Mutational analysis of a minibinder against a PTS system IIA component

The binder covers a surface of strands, adjoining loops and a short helical stretch on a Bacillota PTS system IIA component (Glc family). Methionine, valine, leucine and tyrosine lie there beside histidines and aspartates. All structures and binding outcomes here come from computation, not measurement.

Target sequence: MSLLKKLGKKELQLFADTDVVSPVNGEIIPASEINDGVFAQEMMGQTIGIIPSDGTVVSPVNGTIVALYPTGHAFGIMGKNGNGYLIHIGINTSSMNGKGFKCFVQQGDEVAAGQKIIDVDLSEVKKEGHDTTIMIIVTDKAKDDYKIDFIDPTIVERANKINK

Starting binder sequence: DEEEKEEGKEILKELLEELKRLKKDEGINFDDFIDAVEFFLLILDLQNDPAGSAFHNSLTNFIEKVIEFLRRRRR

Each candidate mutates the reference, the best binder so far, which is initially this 75-residue starting design.

(1) Asn29Glu, Asp32Ser and Phe39Arg replace two residues near target Asn92 and a ring resting on target Met44, Ala67, Leu86 and Thr139. The set seems highly unfavorable to predicted binding. No reliable complex emerges, possibly because arginine brings charge into a largely nonpolar site.

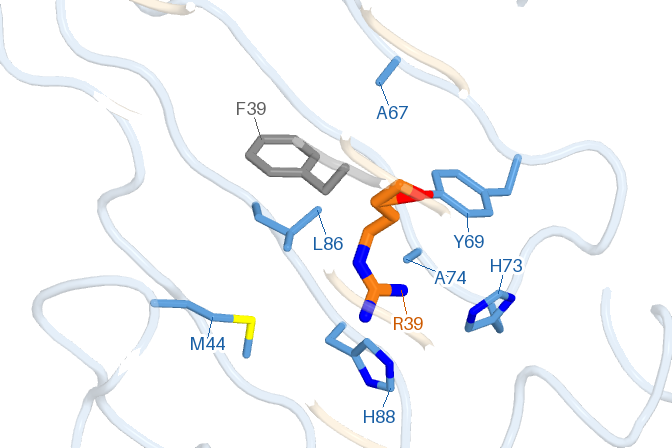
Phe39Arg near target Met44, Tyr69 and Leu86, with the old side chain gray, the new one orange and target residues blue. Only one of the repeated predictions is pictured each time, with dashes for its possible hydrogen bonds; the description keeps to bonds found in a majority of the models.

(2) Phe33His alters a contact with target Val38 and Met43, while Phe39His alters the ring on target Met44 and Leu86. The predicted outcome is a loss, with the binder's placement uncertain. Histidine is aromatic but may be too polar for one or both sites.

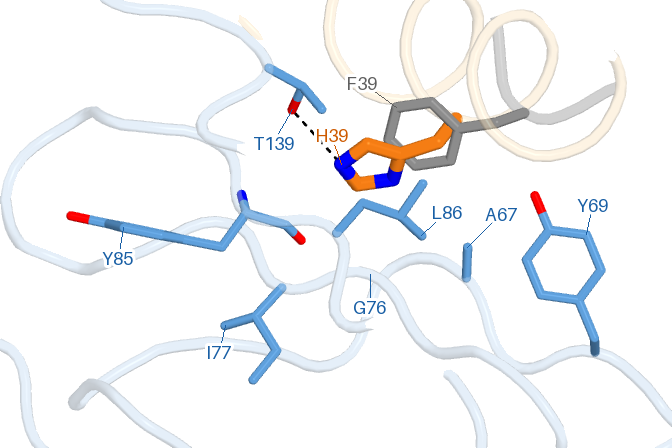
Phe39His near target Ala67, Tyr69 and Leu86.

(3) Asn29Ile, Leu42Phe and Leu46Phe change residues that respectively graze target Asn92 and lie against target Ala67 and Val66. Applied to the reference, they are about binding-neutral in the model and are not kept. Phe42 adds target Tyr69, and Phe46 trades target Val66 for Gln107, suggesting room for bulk but little benefit.

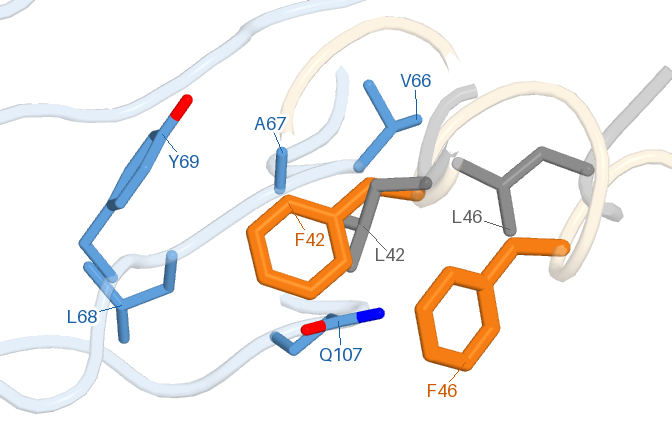
Leu42Phe and Leu46Phe near target Val66, Ala67, Tyr69 and Gln107.

(4) Leu42Glu and Pro50Glu replace residues by target Ala67 and Met78, and Lys65Phe replaces a lysine that lies on target Met43 and hydrogen-bonds to the target Gln41 backbone. Predicted affinity slips, and no dependable pose is found. Phenylalanine cannot supply that bond, although either glutamate could also be responsible.

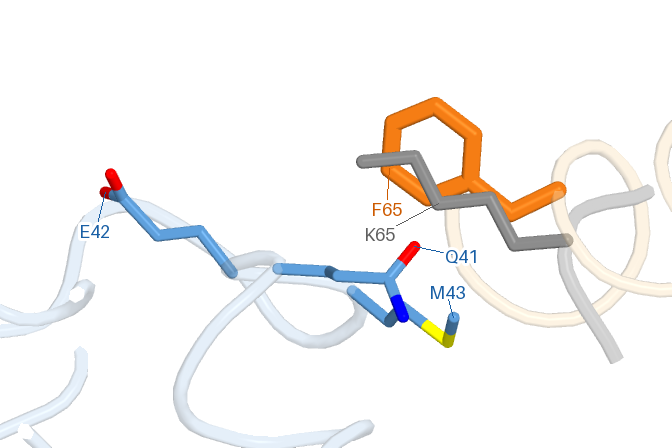
Lys65Phe near target Gln41 and Met43.

(5) Ile43Glu changes a residue without a steady partner, while Ser58Ala and Lys65Pro change residues bonded to the target backbone at Thr139 and Gln41. Adding them should make binding much weaker. The complex is unresolved, plausibly because two hydrogen-bonding side chains disappear and proline disturbs the third helix.

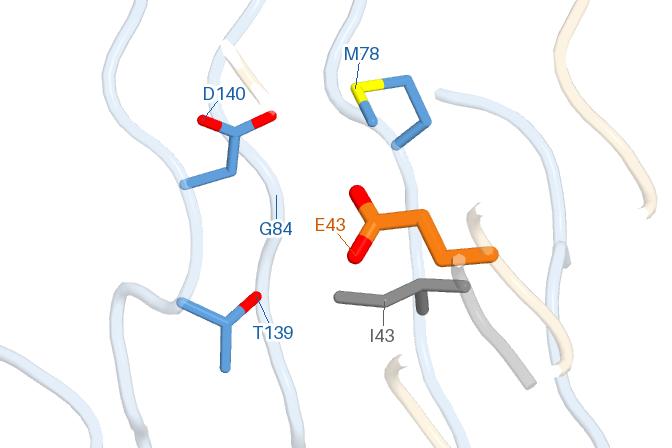
Ile43Glu near target Met78, Gly84 and Thr139.

(6) Phe39Leu, Ala54Asp and Lys65Asn alter the ring on target Leu86, a faint contact with target Lys141 and the bond to target Gln41. The combination appears strongly unfavorable to computed binding. No convincing pose remains; leucine may fill the ring's site poorly, though its effect is not isolated.

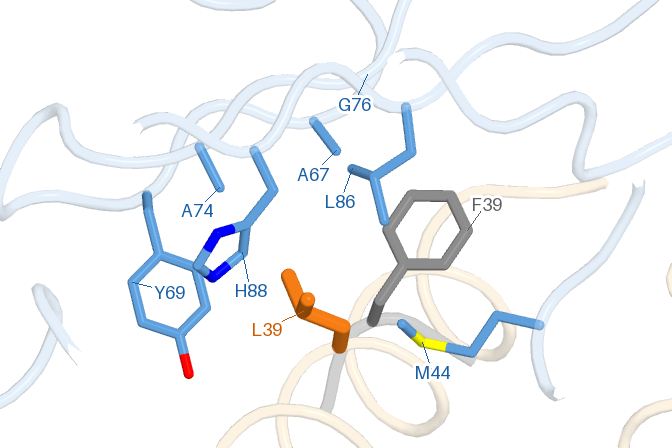
Phe39Leu near target Met44, Tyr69 and Leu86.

(7) Asp35Ser replaces an aspartate hydrogen-bonded to target His73 and His88, alongside Leu42Glu, by target Ala67, and Asn48Glu, which has no regular partner. The modelled result is a large loss, without a trustworthy complex. Serine, shorter and uncharged, may be unable to bridge the histidines.

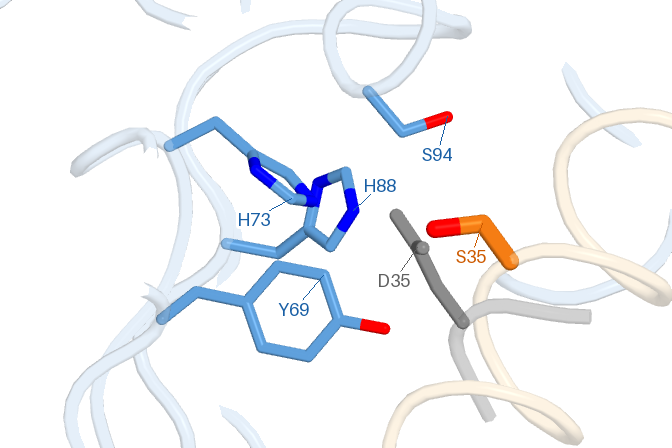
Asp35Ser near target His73 and His88.

(8) Asp32Tyr replaces a residue touching target Phe39, Asn92 and the like-charged Asp36, and Ala36Leu enlarges one on target Met44. Together they strongly disfavor predicted binding. The binder finds no clear placement, perhaps because the added bulk crowds its second helix away from the target.

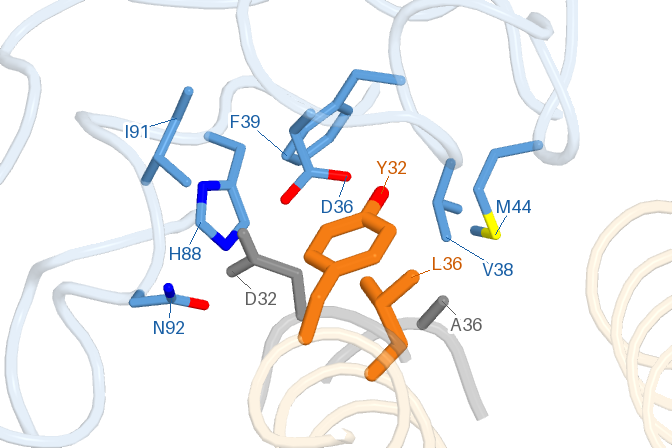
Asp32Tyr and Ala36Leu near target Asp36, Met44 and Asn92.

(9) Ile43Leu reshapes a residue lacking steady contact, and Lys65Asn shortens the side chain bonded to target Gln41. Predicted affinity climbs, and this candidate becomes the reference. Leu43 meets target Tyr69 and Leu86, while Asn65 hydrogen-bonds to the target Met43 backbone. Either may outweigh the lost bond from binder Ser58 to target Thr139.

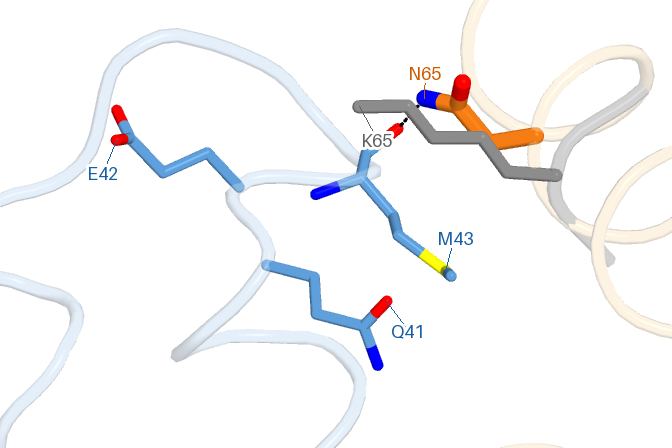
Lys65Asn near target Gln41 and Met43.

(10) Phe33Glu, Leu42Glu and Phe69Ile change residues that respectively lie on target Val38 and Met43, rest on target Tyr69 and brush target Met43. Adding them should tighten binding, and all are carried forward. Glu33 mostly withdraws, Glu42 stays against target Tyr69, Ile69 settles on target Met43, and binder Phe39 gains target His73. Closer nonpolar packing may explain the gain, and Leu42Glu is evidently tolerable in this setting.

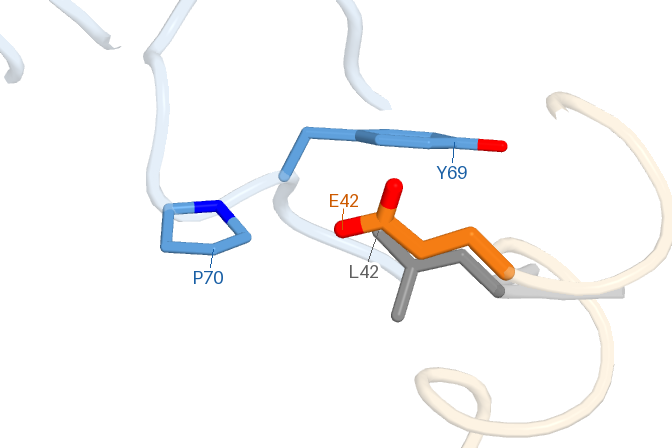
Leu42Glu near target Tyr69 and Pro70.

(11) Phe39Ile replaces a ring now surrounded by target Met44, Tyr69, His73, Ala74, Leu86 and His88, and Phe62Ile replaces another on target Met43 and Met44. The pair seems very unfavorable to modelled binding, leaving no reliable pose. Branched isoleucine probably cannot reproduce a ring's broad contact at one or both sites.

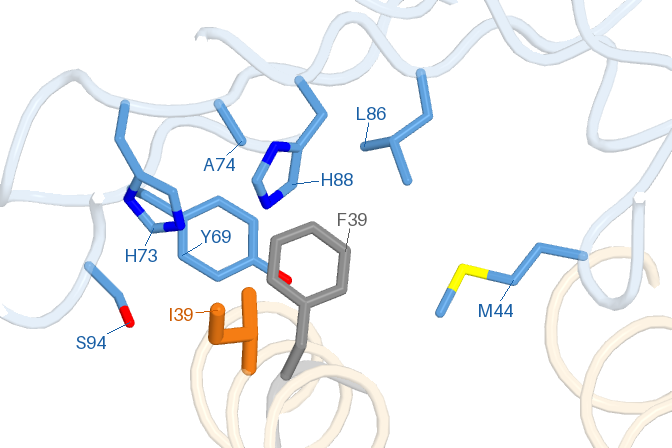
Phe39Ile overlaid on the earlier pose, near target Tyr69, Leu86 and His88.

(12) Phe39Gln changes the same ring, and Leu46Arg changes a residue lying on target Tyr69 and Pro70. The predicted outcome is a heavy loss. No binding mode is established, consistent with polar groups suiting these nonpolar contacts poorly.

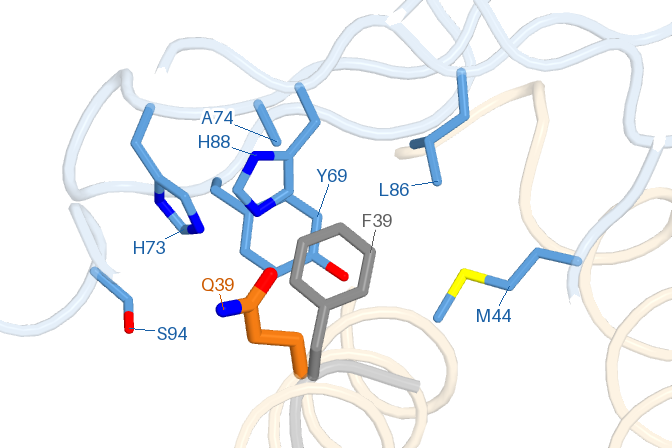
Phe39Gln overlaid on the earlier pose, near target Met44, Leu86 and His88.

(13) Ser58His replaces a serine that now touches target Thr139 and bonds to the target Met44 backbone; Asn65Val replaces the amide bonded to target Met43. They sharply disfavor computed binding, and the placement becomes uncertain. Histidine may be too large here, and valine's side chain cannot hydrogen-bond.

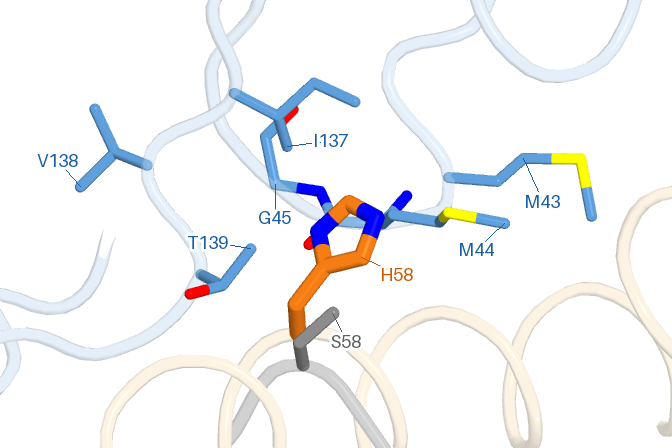
Ser58His overlaid on the earlier pose, near target Met44 and Thr139.

(14) His56Arg and Asn57Ser alter residues that respectively skim and hydrogen-bond to target Asp140. Predicted affinity rises, making this the new reference. Ser57 bonds to that aspartate through its own backbone, while Arg56 only grazes it and target Thr139. A closer fit or charge attraction may help, but the contacts do not settle the cause.

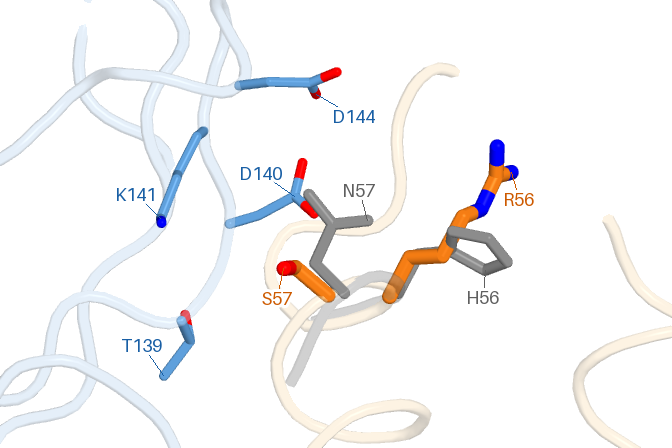
His56Arg and Asn57Ser near target Thr139 and Asp140.

(15) Leu46Ile reshapes the residue on target Tyr69 and Pro70, and Asp49Pro changes a loop residue with no steady partner. Adding them should weaken binding. The pose shifts, Ile46 merely skims target Val66, and binder Phe39 loses its backbone bond to target Tyr69. Altered branching or a stiffer loop could displace the helix.

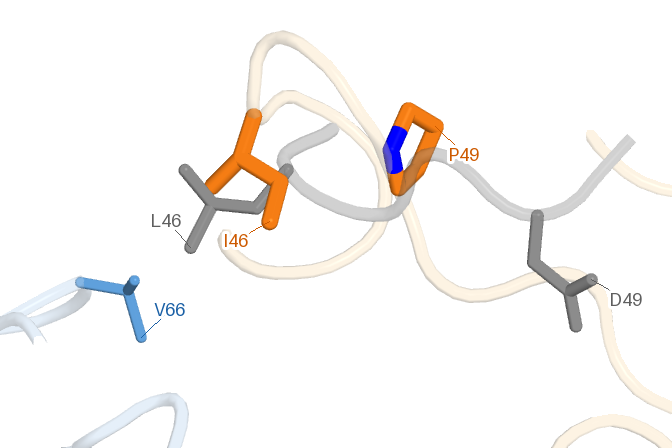
Leu46Ile and Asp49Pro near target Val66, with the old binder overlaid on the new pose.

(16) Phe40Met changes a contact with target Met44, and Ala51Phe enlarges a loop residue without lasting contact. The pair appears deeply unfavorable to predicted binding. No credible complex forms, perhaps because the new ring disrupts the loop's fit.

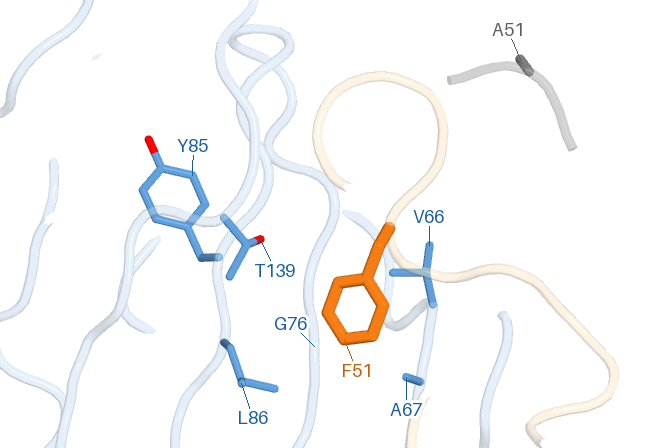
Ala51Phe overlaid on the earlier pose, near target Val66, Leu86 and Thr139.

(17) Leu43Phe, Ser58Pro and Phe62Tyr alter residues contacting, in turn, target Tyr69, target Met44 and Thr139, and target Met43 and Met44. The computed outcome is a large loss. In a different pose, Phe43 lies on target Val66 and Met78, Pro58 loses serine's hydrogen bonds, and Tyr62 keeps only target Met43. Proline's lack of hydrogen-bond donors is one plausible cause.

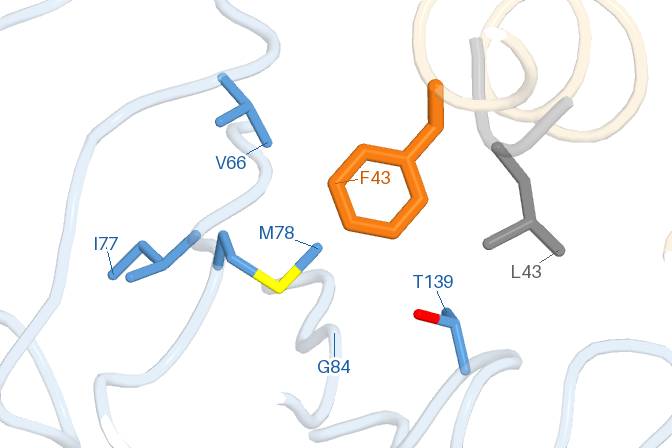
Leu43Phe near target Val66 and Met78, with the old binder overlaid on the new pose.

(18) Asp25Glu changes a residue with no steady contact, Asp32Ser one beside target Asp36 and bonded to the target Gly37 backbone, and Phe40Met the ring on target Met44. The set is roughly binding-neutral in the model and is not kept. Ser32 hydrogen-bonds to target Asp36, and Met40 retains target Met44. This tolerance suggests that other mutations drive the losses in candidates 1 and 16.

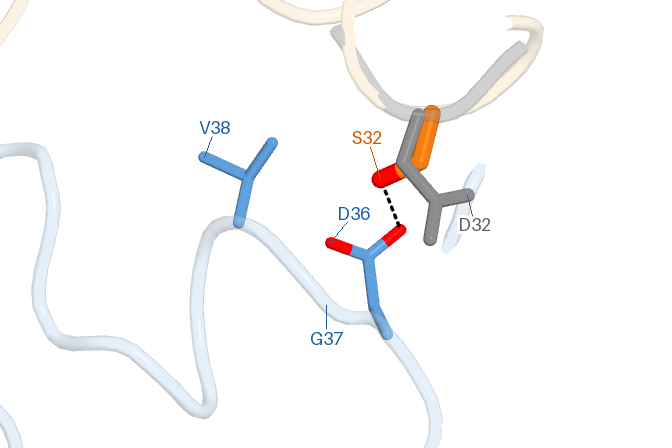
Asp32Ser near target Asp36 and Gly37.

The best design is candidate 14, predicted to bind far better than the start and with a confidently modelled interface. It carries Phe33Glu, Leu42Glu, Ile43Leu, His56Arg, Asn57Ser, Lys65Asn and Phe69Ile.

Final binder sequence: DEEEKEEGKEILKELLEELKRLKKDEGINFDDEIDAVEFFLELLDLQNDPAGSAFRSSLTNFIENVIEILRRRRR

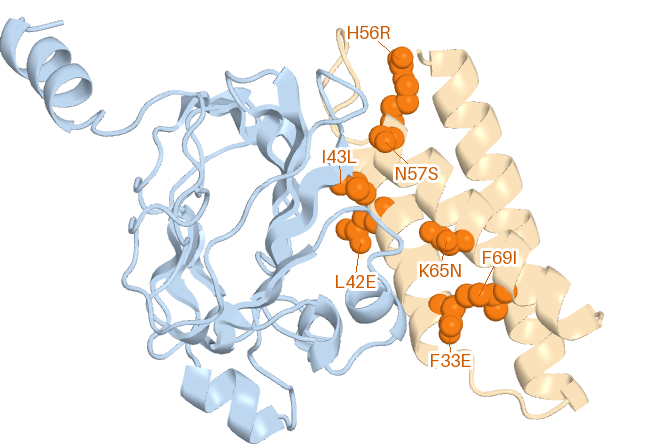
The final complex, with the target pale blue, the binder pale orange and side chains differing from the start as orange spheres.

The predictions favor a nonpolar core centered on binder Phe39, among target Met44, Tyr69, Leu86 and the two histidines. Every candidate replacing this ring fares worse, although none changes it alone. Binder Leu43 and Leu46 extend the packing over target Tyr69, Phe55 covers target Val66 and Ala67, and Phe62 and Ile69 engage the methionine loop. Compact polar residues appear to suit the margins, with binder Ser58 and Asn65 bonding to that loop's backbone and Ser57 meeting target Asp140.

Binder positions 32, 40 and 42 tolerate some variety. With the caution that mutations come in groups, the predictions argue against replacing Phe39 or Phe62, adding bulk at 36, 51 or 58, and introducing proline at 49 or within the third helix.